# Fitting a minibinder to a PadR regulator, side chain by side chain

A histidine sits on a strand in the middle of this binding site, its ring able both to pack against a partner and to form hydrogen bonds. Around it lie another strand, a loop and the start of a helix. The target is a PadR family DNA-binding transcriptional regulator from Bacillota, and the designs ranked here were variants of a 91-residue minibinder. All structures and binding effects were computed rather than measured, so they may be mistaken.

Target sequence: MSSTPMTEATFYILLSLIHPSHGYGMMQSIKELSKGRLLMGPGTLYGVLTRMNKEGLIGLVEEEGRKKTYHITALGIEALKEEYQRLKNQVDDGKILEDLT

Starting binder: SLKRGKRIFRKVEKIIKRAMKKYKLSKRLVKMEKNIRKIARKAFRAFKALYKSGKISAAKFIELVKIALILVKHMVEYVKKLAAEEAAAAN

Computed backbone of the complex, before any changes:
């Protein structure tokens, strides 16, 4: 896939879409998943969602009025798993820091 | 292989048809079913392109197809939940 690290926003959006969700529900899920560390406004969210949909990482399940419901795709799952492993490797590599107290 | 991945992917269509046959689907839910099929087909085409171009192994291709199958099941369960809610509201 990509050699470029996934953004934190992309990571949490994909996590929030393991089950179908819409804009407001995603903002709430991202806040909860990140324990308040990441707060997304609707404008930023919709821009990222449009790009991710075009890239095939998410799919539009339903559009009813202004409410768009998305779900993660298998490409999105694969990207998410790759980023998760990349982060785990960094945590493991950085364990020497635990000795520097 | 490509043949095995295509065979597994054909199960997606059967899963959707069988699950949705049990429910009277509103216009909304029919459209959702169509969107689920579109998502699955787009993903499968992408996996096939990656495999044919040598960017992923046959094993990775099969894994991605199986993941797509799991995701279709998740989306179908969501539609079934909505169908049950619509039926309850009609009573």
């Amino acid at each position: 896939m990509s050699s470029t690290p996934m953004t934190e926003a992309t990571f949490y959006i994909l996590l929030s879409l393991i089950h179908p969700s819409h804009g407001y529900g995603m903002m709430q899920s991202i806040k909860e998943l990140s324990k308040g560390r990441l707060l997304m406004g609707p404008g930023t969210l919709y821009g990222v969602l449009t790009r991710m949909n075009k890239e095939g990482l998410i799919g539009l399940v339903e559009e009813e009025g202004r409410k768009k419901t998305y779900h993660i795709t298998a490409l999105g799952i694969e990207a998410l798993k790759e980023e998760y492993q990349r982060l785990k490797n960094q945590v493991d590599d950085g364990k020497i820091l635990e000795d520097l107290t | 292989s490509l043949k095995r991945g295509k065979r597994i992917f054909r199960k997606v269509e059967k899963i959707i048809k069988r699950a949705m046959k049990k429910y009277k689907l509103s216009k909304r839910l029919v459209k959702m079913e169509k969107n689920i099929r579109k998502i699955a087909r787009k993903a499968f085409r992408a996996f096939k392109a990656l495999y044919k171009s040598g960017k992923i192994s046959a094993a990775k291709f099969i894994e991605l197809v199986k993941i797509a199958l799991i995701l279709v099941k998740h989306m179908v369960e969501y539609v079934k939940k909505l169908a049950a809610e619509e039926a309850a509201a009609a009573n």

The starting binder met the target with its second and third helices. Helix 2 ran along the target strand carrying V61 and E62 and reached A74 and L75. Helix 3 stretched from the target's E78, past the central histidine H71, to P20 in the loop. Each candidate made one replacement in the incumbent, the best binder up to that point.

## 1. I36H

The predicted grip of the I36H variant on the target tightened greatly. On helix 2, isoleucine had only grazed the target's V61, whereas histidine rested against it and formed a hydrogen bond to H71. Nearby, the binder's H74 picked up the target's loop at I18 and H19, while the binder's M75 left H71. A flat ring may suit this space better than a branched chain, though the contacts alone could not say which change mattered most. This candidate became the incumbent.

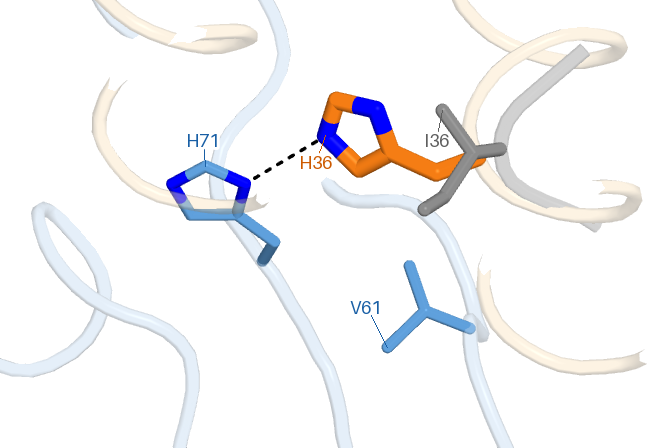
I36H, with the old side chain in gray, the new one in orange and target residues V61 and H71 in blue. Only one of the repeated predictions is pictured each time, with dashes for its possible hydrogen bonds; the text counts only contacts that most of the models share.

## 2. M75K

Against the incumbent, the M75K variant lost heavily on predicted affinity. Methionine on helix 3 had lain against the target's V61. With lysine there, the binder could not be placed reliably on the target, so there were no new contacts to read. A plausible cause was the cost of pulling a charged group out of water and into a nonpolar spot. Methionine stayed.

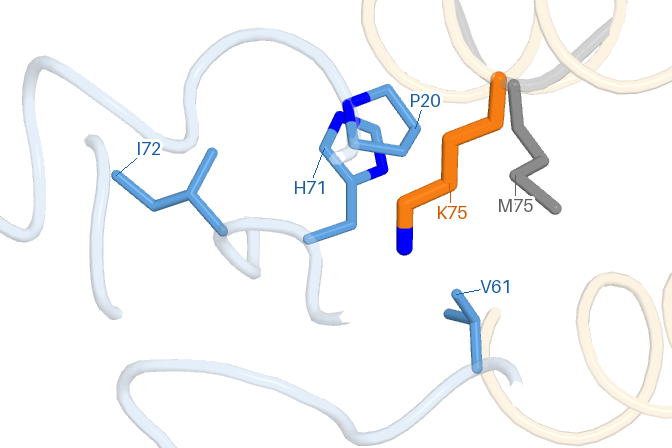
M75K laid onto the earlier design's pose, with target residues P20, V61, H71 and I72.

## 3. H74I

The predicted effect of H74I was stronger binding. Histidine at this helix 3 position had touched the target's H19 and hydrogen-bonded to the backbone of I18. Isoleucine gave up that bond but contacted both H19 and H71, while the binder's Y78 slipped off the target's T69. Nonpolar packing against two histidine rings was apparently worth more than a hydrogen bond that water could also supply. H74I was carried forward.

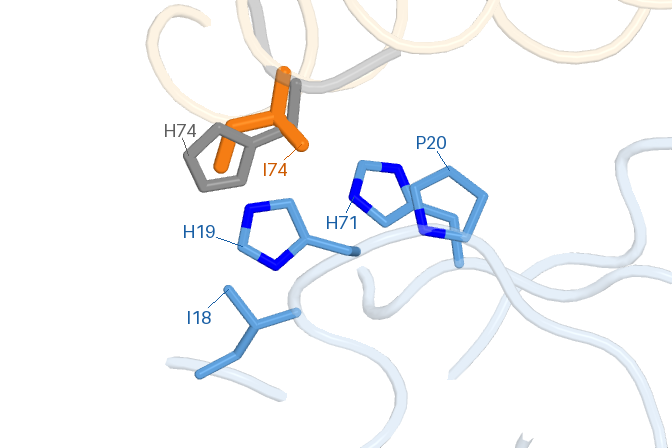
H74I beside target residues I18, H19, P20 and H71.

## 4. A43D

With A43D, the modelled grip tightened. Alanine on helix 2 had made no lasting contact. Aspartate reached the target's T73 and A74 and hydrogen-bonded to the backbone of A74 and L75, although the binder's R28 lost its salt bridge to the target's E64. The first turn of a helix exposes backbone NH groups, so a short polar side chain probably suited this spot better than a methyl group. A43D joined the incumbent.

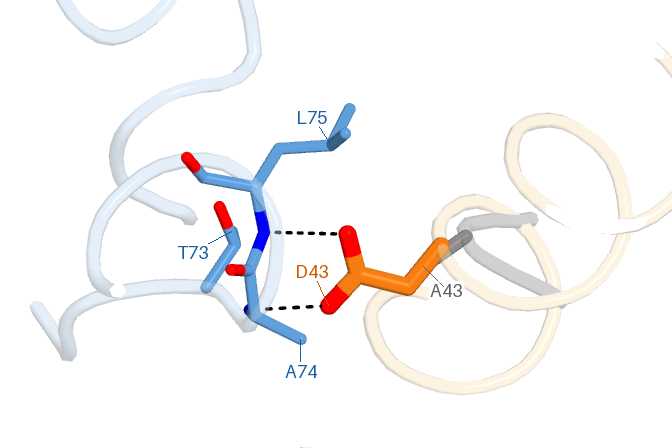
A43D with target residues T73, A74 and L75.

## 5. E63K

The E63K variant roughly tied with the incumbent on computed affinity. Glutamate on helix 3 had sat near the like charge of the target's E78 while forming a salt bridge with K81. Lysine kept no stable contact with either. Removing a repulsion and an attraction together may have left the balance where it was. The incumbent kept E63.

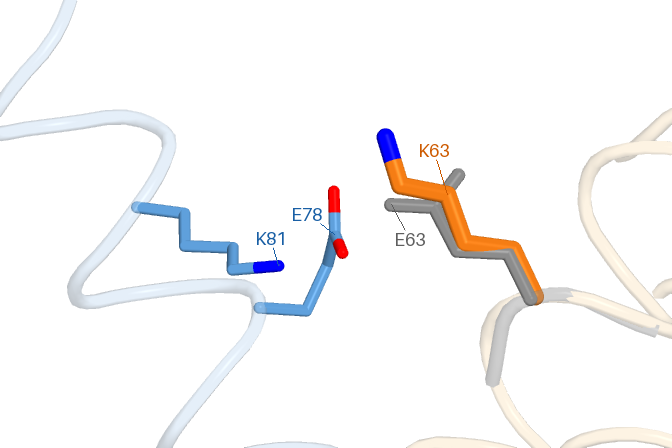
E63K near target residues E78 and K81.

## 6. L71Y

The expected effect of L71Y was much weaker binding. Leucine in the middle of helix 3 had nestled among the target's H71, I72, T73, A74 and I77. Tyrosine lost A74 and I77, and contacts shifted across the interface. Among other changes, the binder's D43 lost its hydrogen bond to the target's L75, and the binder's K60 gained a salt bridge to E82. The larger, rigid ring seemed to fit the leucine's seat poorly and push the helices out of position. Leucine was retained.

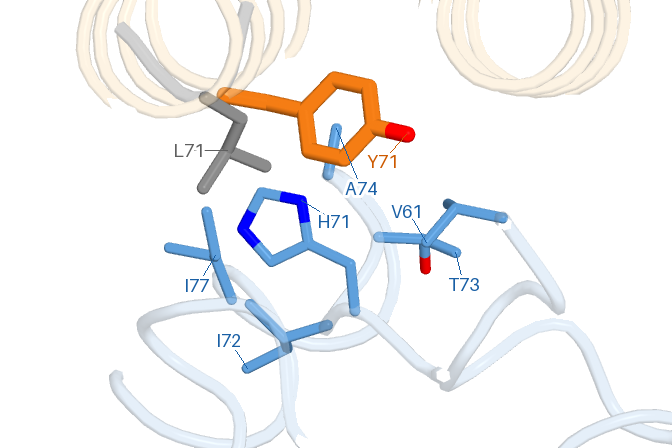
L71Y among target residues V61, H71, I72, T73, A74 and I77.

## 7. K60R

The predicted grip of the K60R variant loosened. Lysine on helix 3 had both lain against the target's E78 and formed a salt bridge with it, and arginine kept only the bridge. Elsewhere the binder lost the H36 contact with V61, the D43 bond to L75 and the E63 bridge to K81. Positive charge alone appeared insufficient, perhaps because arginine's broad tip needed a different approach to the glutamate. The replacement was dropped.

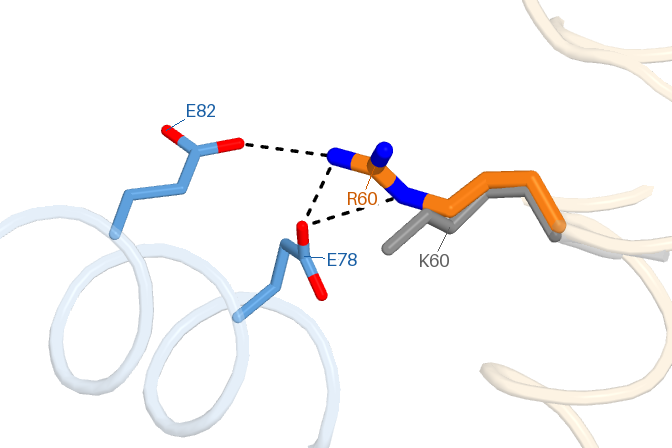
K60R with target residues E78 and E82.

## 8. H36F

Against the incumbent, H36F came out about even on predicted affinity. Histidine had been touching the target's V61 and H71 and hydrogen-bonding to the latter. Phenylalanine merely brushed V61, while the binder's M75 regained contact with H71. Since phenylalanine cannot make that hydrogen bond, the bond was unlikely to explain histidine's large advantage over isoleucine. The shared aromatic shape was a better guess, although the contacts did not show why. H36 remained.

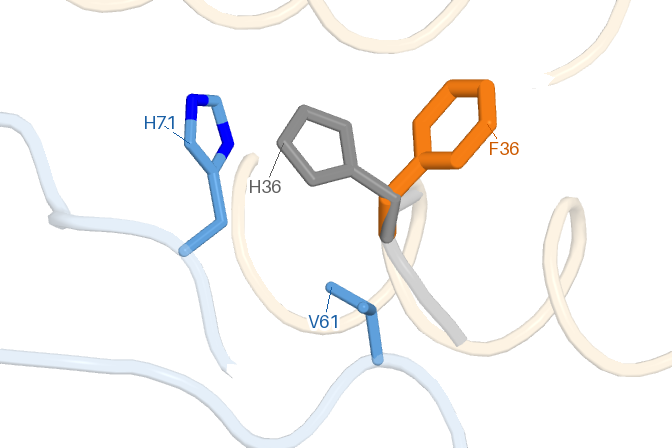
H36F beside target residues V61 and H71.

## 9. D43S

With D43S, binding was predicted to get neither stronger nor weaker. Serine only skimmed the target's T73, giving up aspartate's packing and its hydrogen bonds to the backbone of A74 and L75. Those particular bonds therefore looked dispensable. A small polar group near the start of the target helix may have been enough, but the contacts left the tie unexplained. Aspartate stayed.

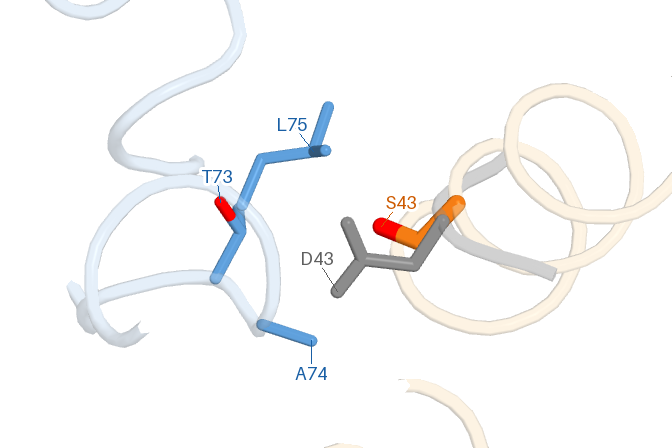
D43S with target residues T73, A74 and L75.

## 10. Y78I

The computed grip of the Y78I variant loosened sharply. Both side chains, far along helix 3, touched the target's P20. The visible losses lay elsewhere, as the binder's M32 left the target's V61 and D43 lost its bond to L75. Aromatic rings stack well on proline, so isoleucine may have made a poorer version of the same contact. The incumbent kept its tyrosine.

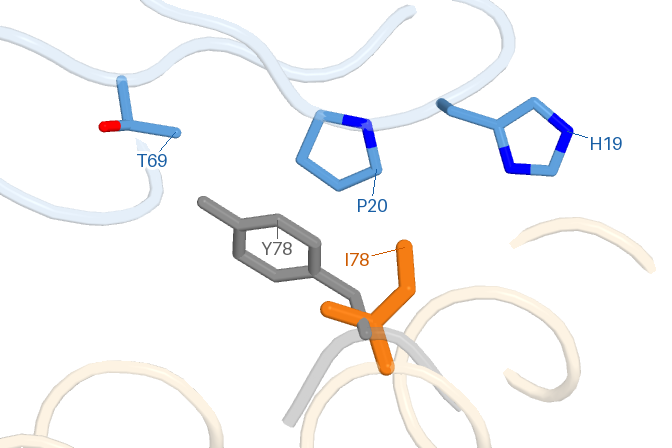
Y78I near target residues H19, P20 and T69.

## 11. M75V

The M75V variant drew about level with the incumbent on modelled affinity. Methionine had been touching the target's P20 and V61. Valine touched H71 instead, and the binder's H36 lost its hydrogen bond to that residue. Set beside the lysine result, this suggested that position 75 needed nonpolar character more than a particular length. The replacement was not carried forward.

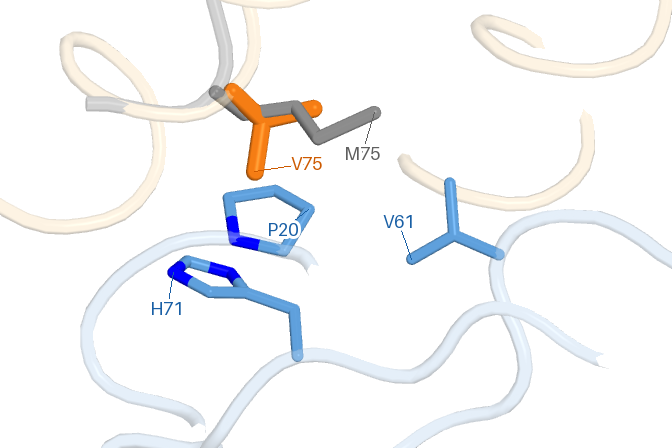
M75V with target residues P20, V61 and H71.

## 12. F47I

The expected effect of F47I was that binding got stronger. Phenylalanine on helix 2 had covered the target's A74 and L75, while isoleucine touched only L75. Along the same helix, I39 gained contact with the target's L60, and H36 lost its hydrogen bond to H71. The smaller side chain may have let helix 2 settle more comfortably against the target strand. This candidate became the incumbent.

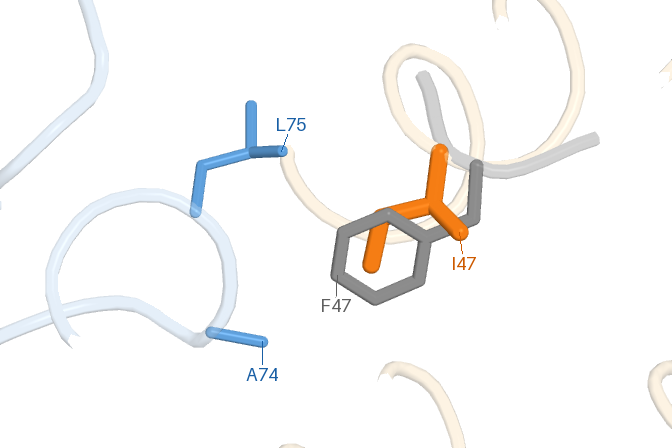
F47I beside target residues A74 and L75.

## 13. L71P

The predicted grip loosened with L71P. Of leucine's partners on the target, proline kept T73 and I77 but lost H71, I72 and A74. The binder's I70 picked up I77, while its K60 stopped leaning on E78 and its E63 lost the bridge to K81. Proline is short and lacks the backbone NH that a helix relies on, so it probably underfilled the site and strained helix 3. Leucine stayed.

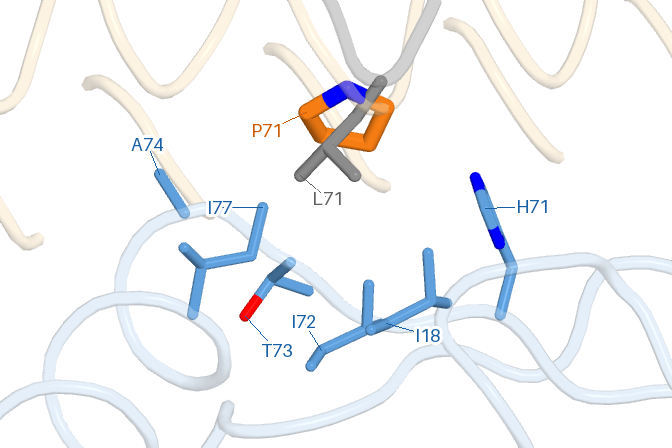
L71P among target residues I18, H71, I72, T73, A74 and I77.

## 14. I74E

Against the incumbent, the I74E variant lost by a wide margin on computed affinity. Glutamate kept isoleucine's contact with the target's H19 but not with H71, and the binder's L71 came away from the target's I77. A carboxylate is costly to shield from water, and the result supported the idea that this patch preferred a nonpolar partner. Isoleucine was retained.

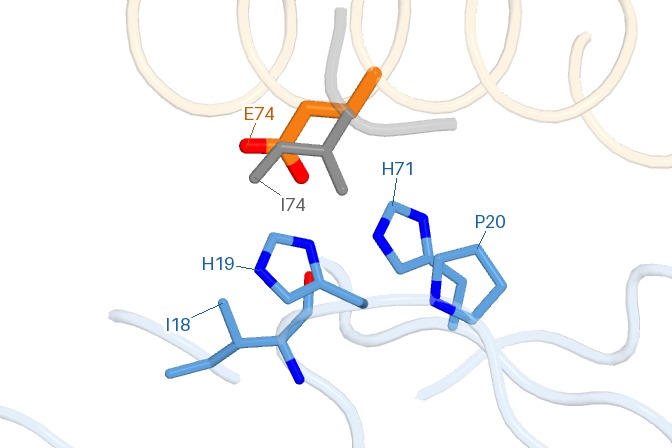
I74E with target residues I18, H19, P20 and H71.

## 15. K60L

The modelled effect of K60L was weaker binding. Leucine could not form lysine's salt bridge and made only glancing contact with the target's E78. A hydrocarbon side chain apparently offered little to this acidic part of the target helix, and the incumbent was unchanged.

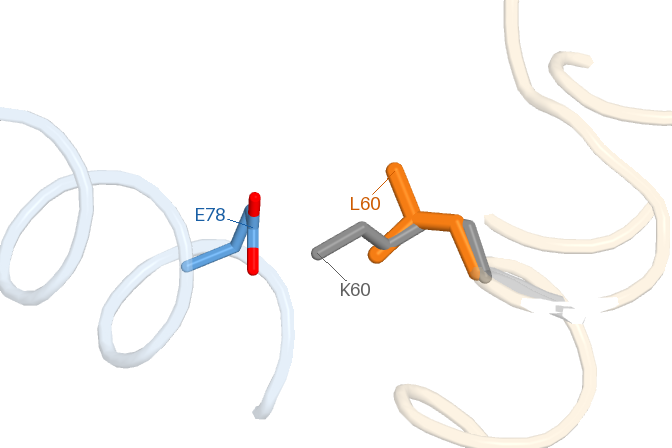
K60L beside target residue E78.

## 16. K60T

The predicted grip of the K60T variant loosened. Threonine, short and uncharged, made no persistent contact with the target's E78 or any other target residue. The binder's E63 also ceased to sit near E78, but any relief from that repulsion did not make up the difference. Together with arginine and leucine, this suggested that lysine's charge and its long, slender chain both mattered. K60 stayed.

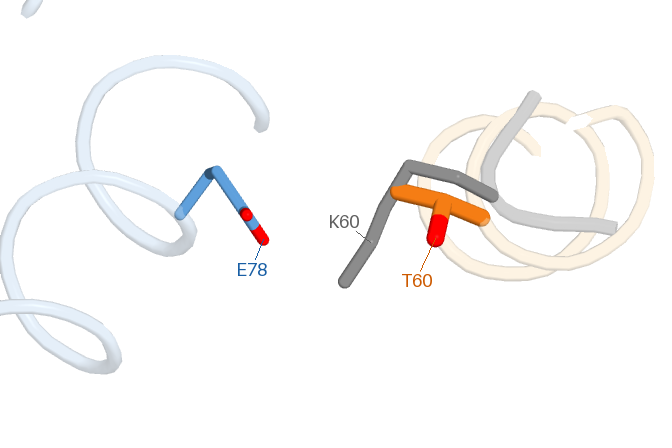
K60T beside target residue E78.

## What this target wants from a binder

The best design overall was candidate 12, which carried I36H/A43D/F47I/H74I and was predicted to bind far more strongly than the start. Its interface was modelled with confidence.

Final binder: SLKRGKRIFRKVEKIIKRAMKKYKLSKRLVKMEKNHRKIARKDFRAIKALYKSGKISAAKFIELVKIALILVKIMVEYVKKLAAEEAAAAN

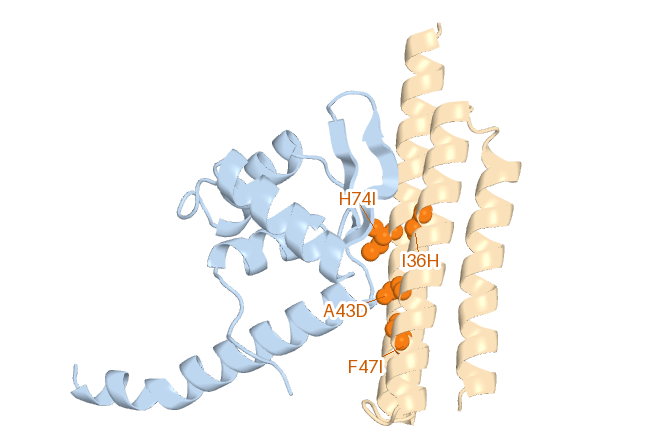
The whole final complex, with the target in pale blue, the binder in pale orange and the side chains that differ from the start as orange spheres.

On the binder's helix 3, the predictions favored a largely nonpolar stripe. It had leucine at 71 against the target's H71 to A74 and I77, isoleucine at 74 against H19 and H71, methionine or valine at 75, and tyrosine at 78 over the target's P20. At the other end, they favored lysine at 60 to pair with the target's E78, while position 63 accepted either charge.

On helix 2, they favored a ring at 36, although H36 held no steady target contact in the final model. They also favored a small polar residue at 43, facing the start of the target helix, and isoleucine over phenylalanine at 47. The binder's R28, M32, N35 and I39 lined the target strand, and its L64 and I67 met the target helix, but these were never varied.

The predictions argued most strongly against charge in the nonpolar stripe, whether glutamate at 74 or lysine at 75, against a bulky ring at 71, and against trading the ring at 78 for isoleucine. Proline at 71 and arginine, leucine or threonine at 60 carried smaller but clear predicted costs.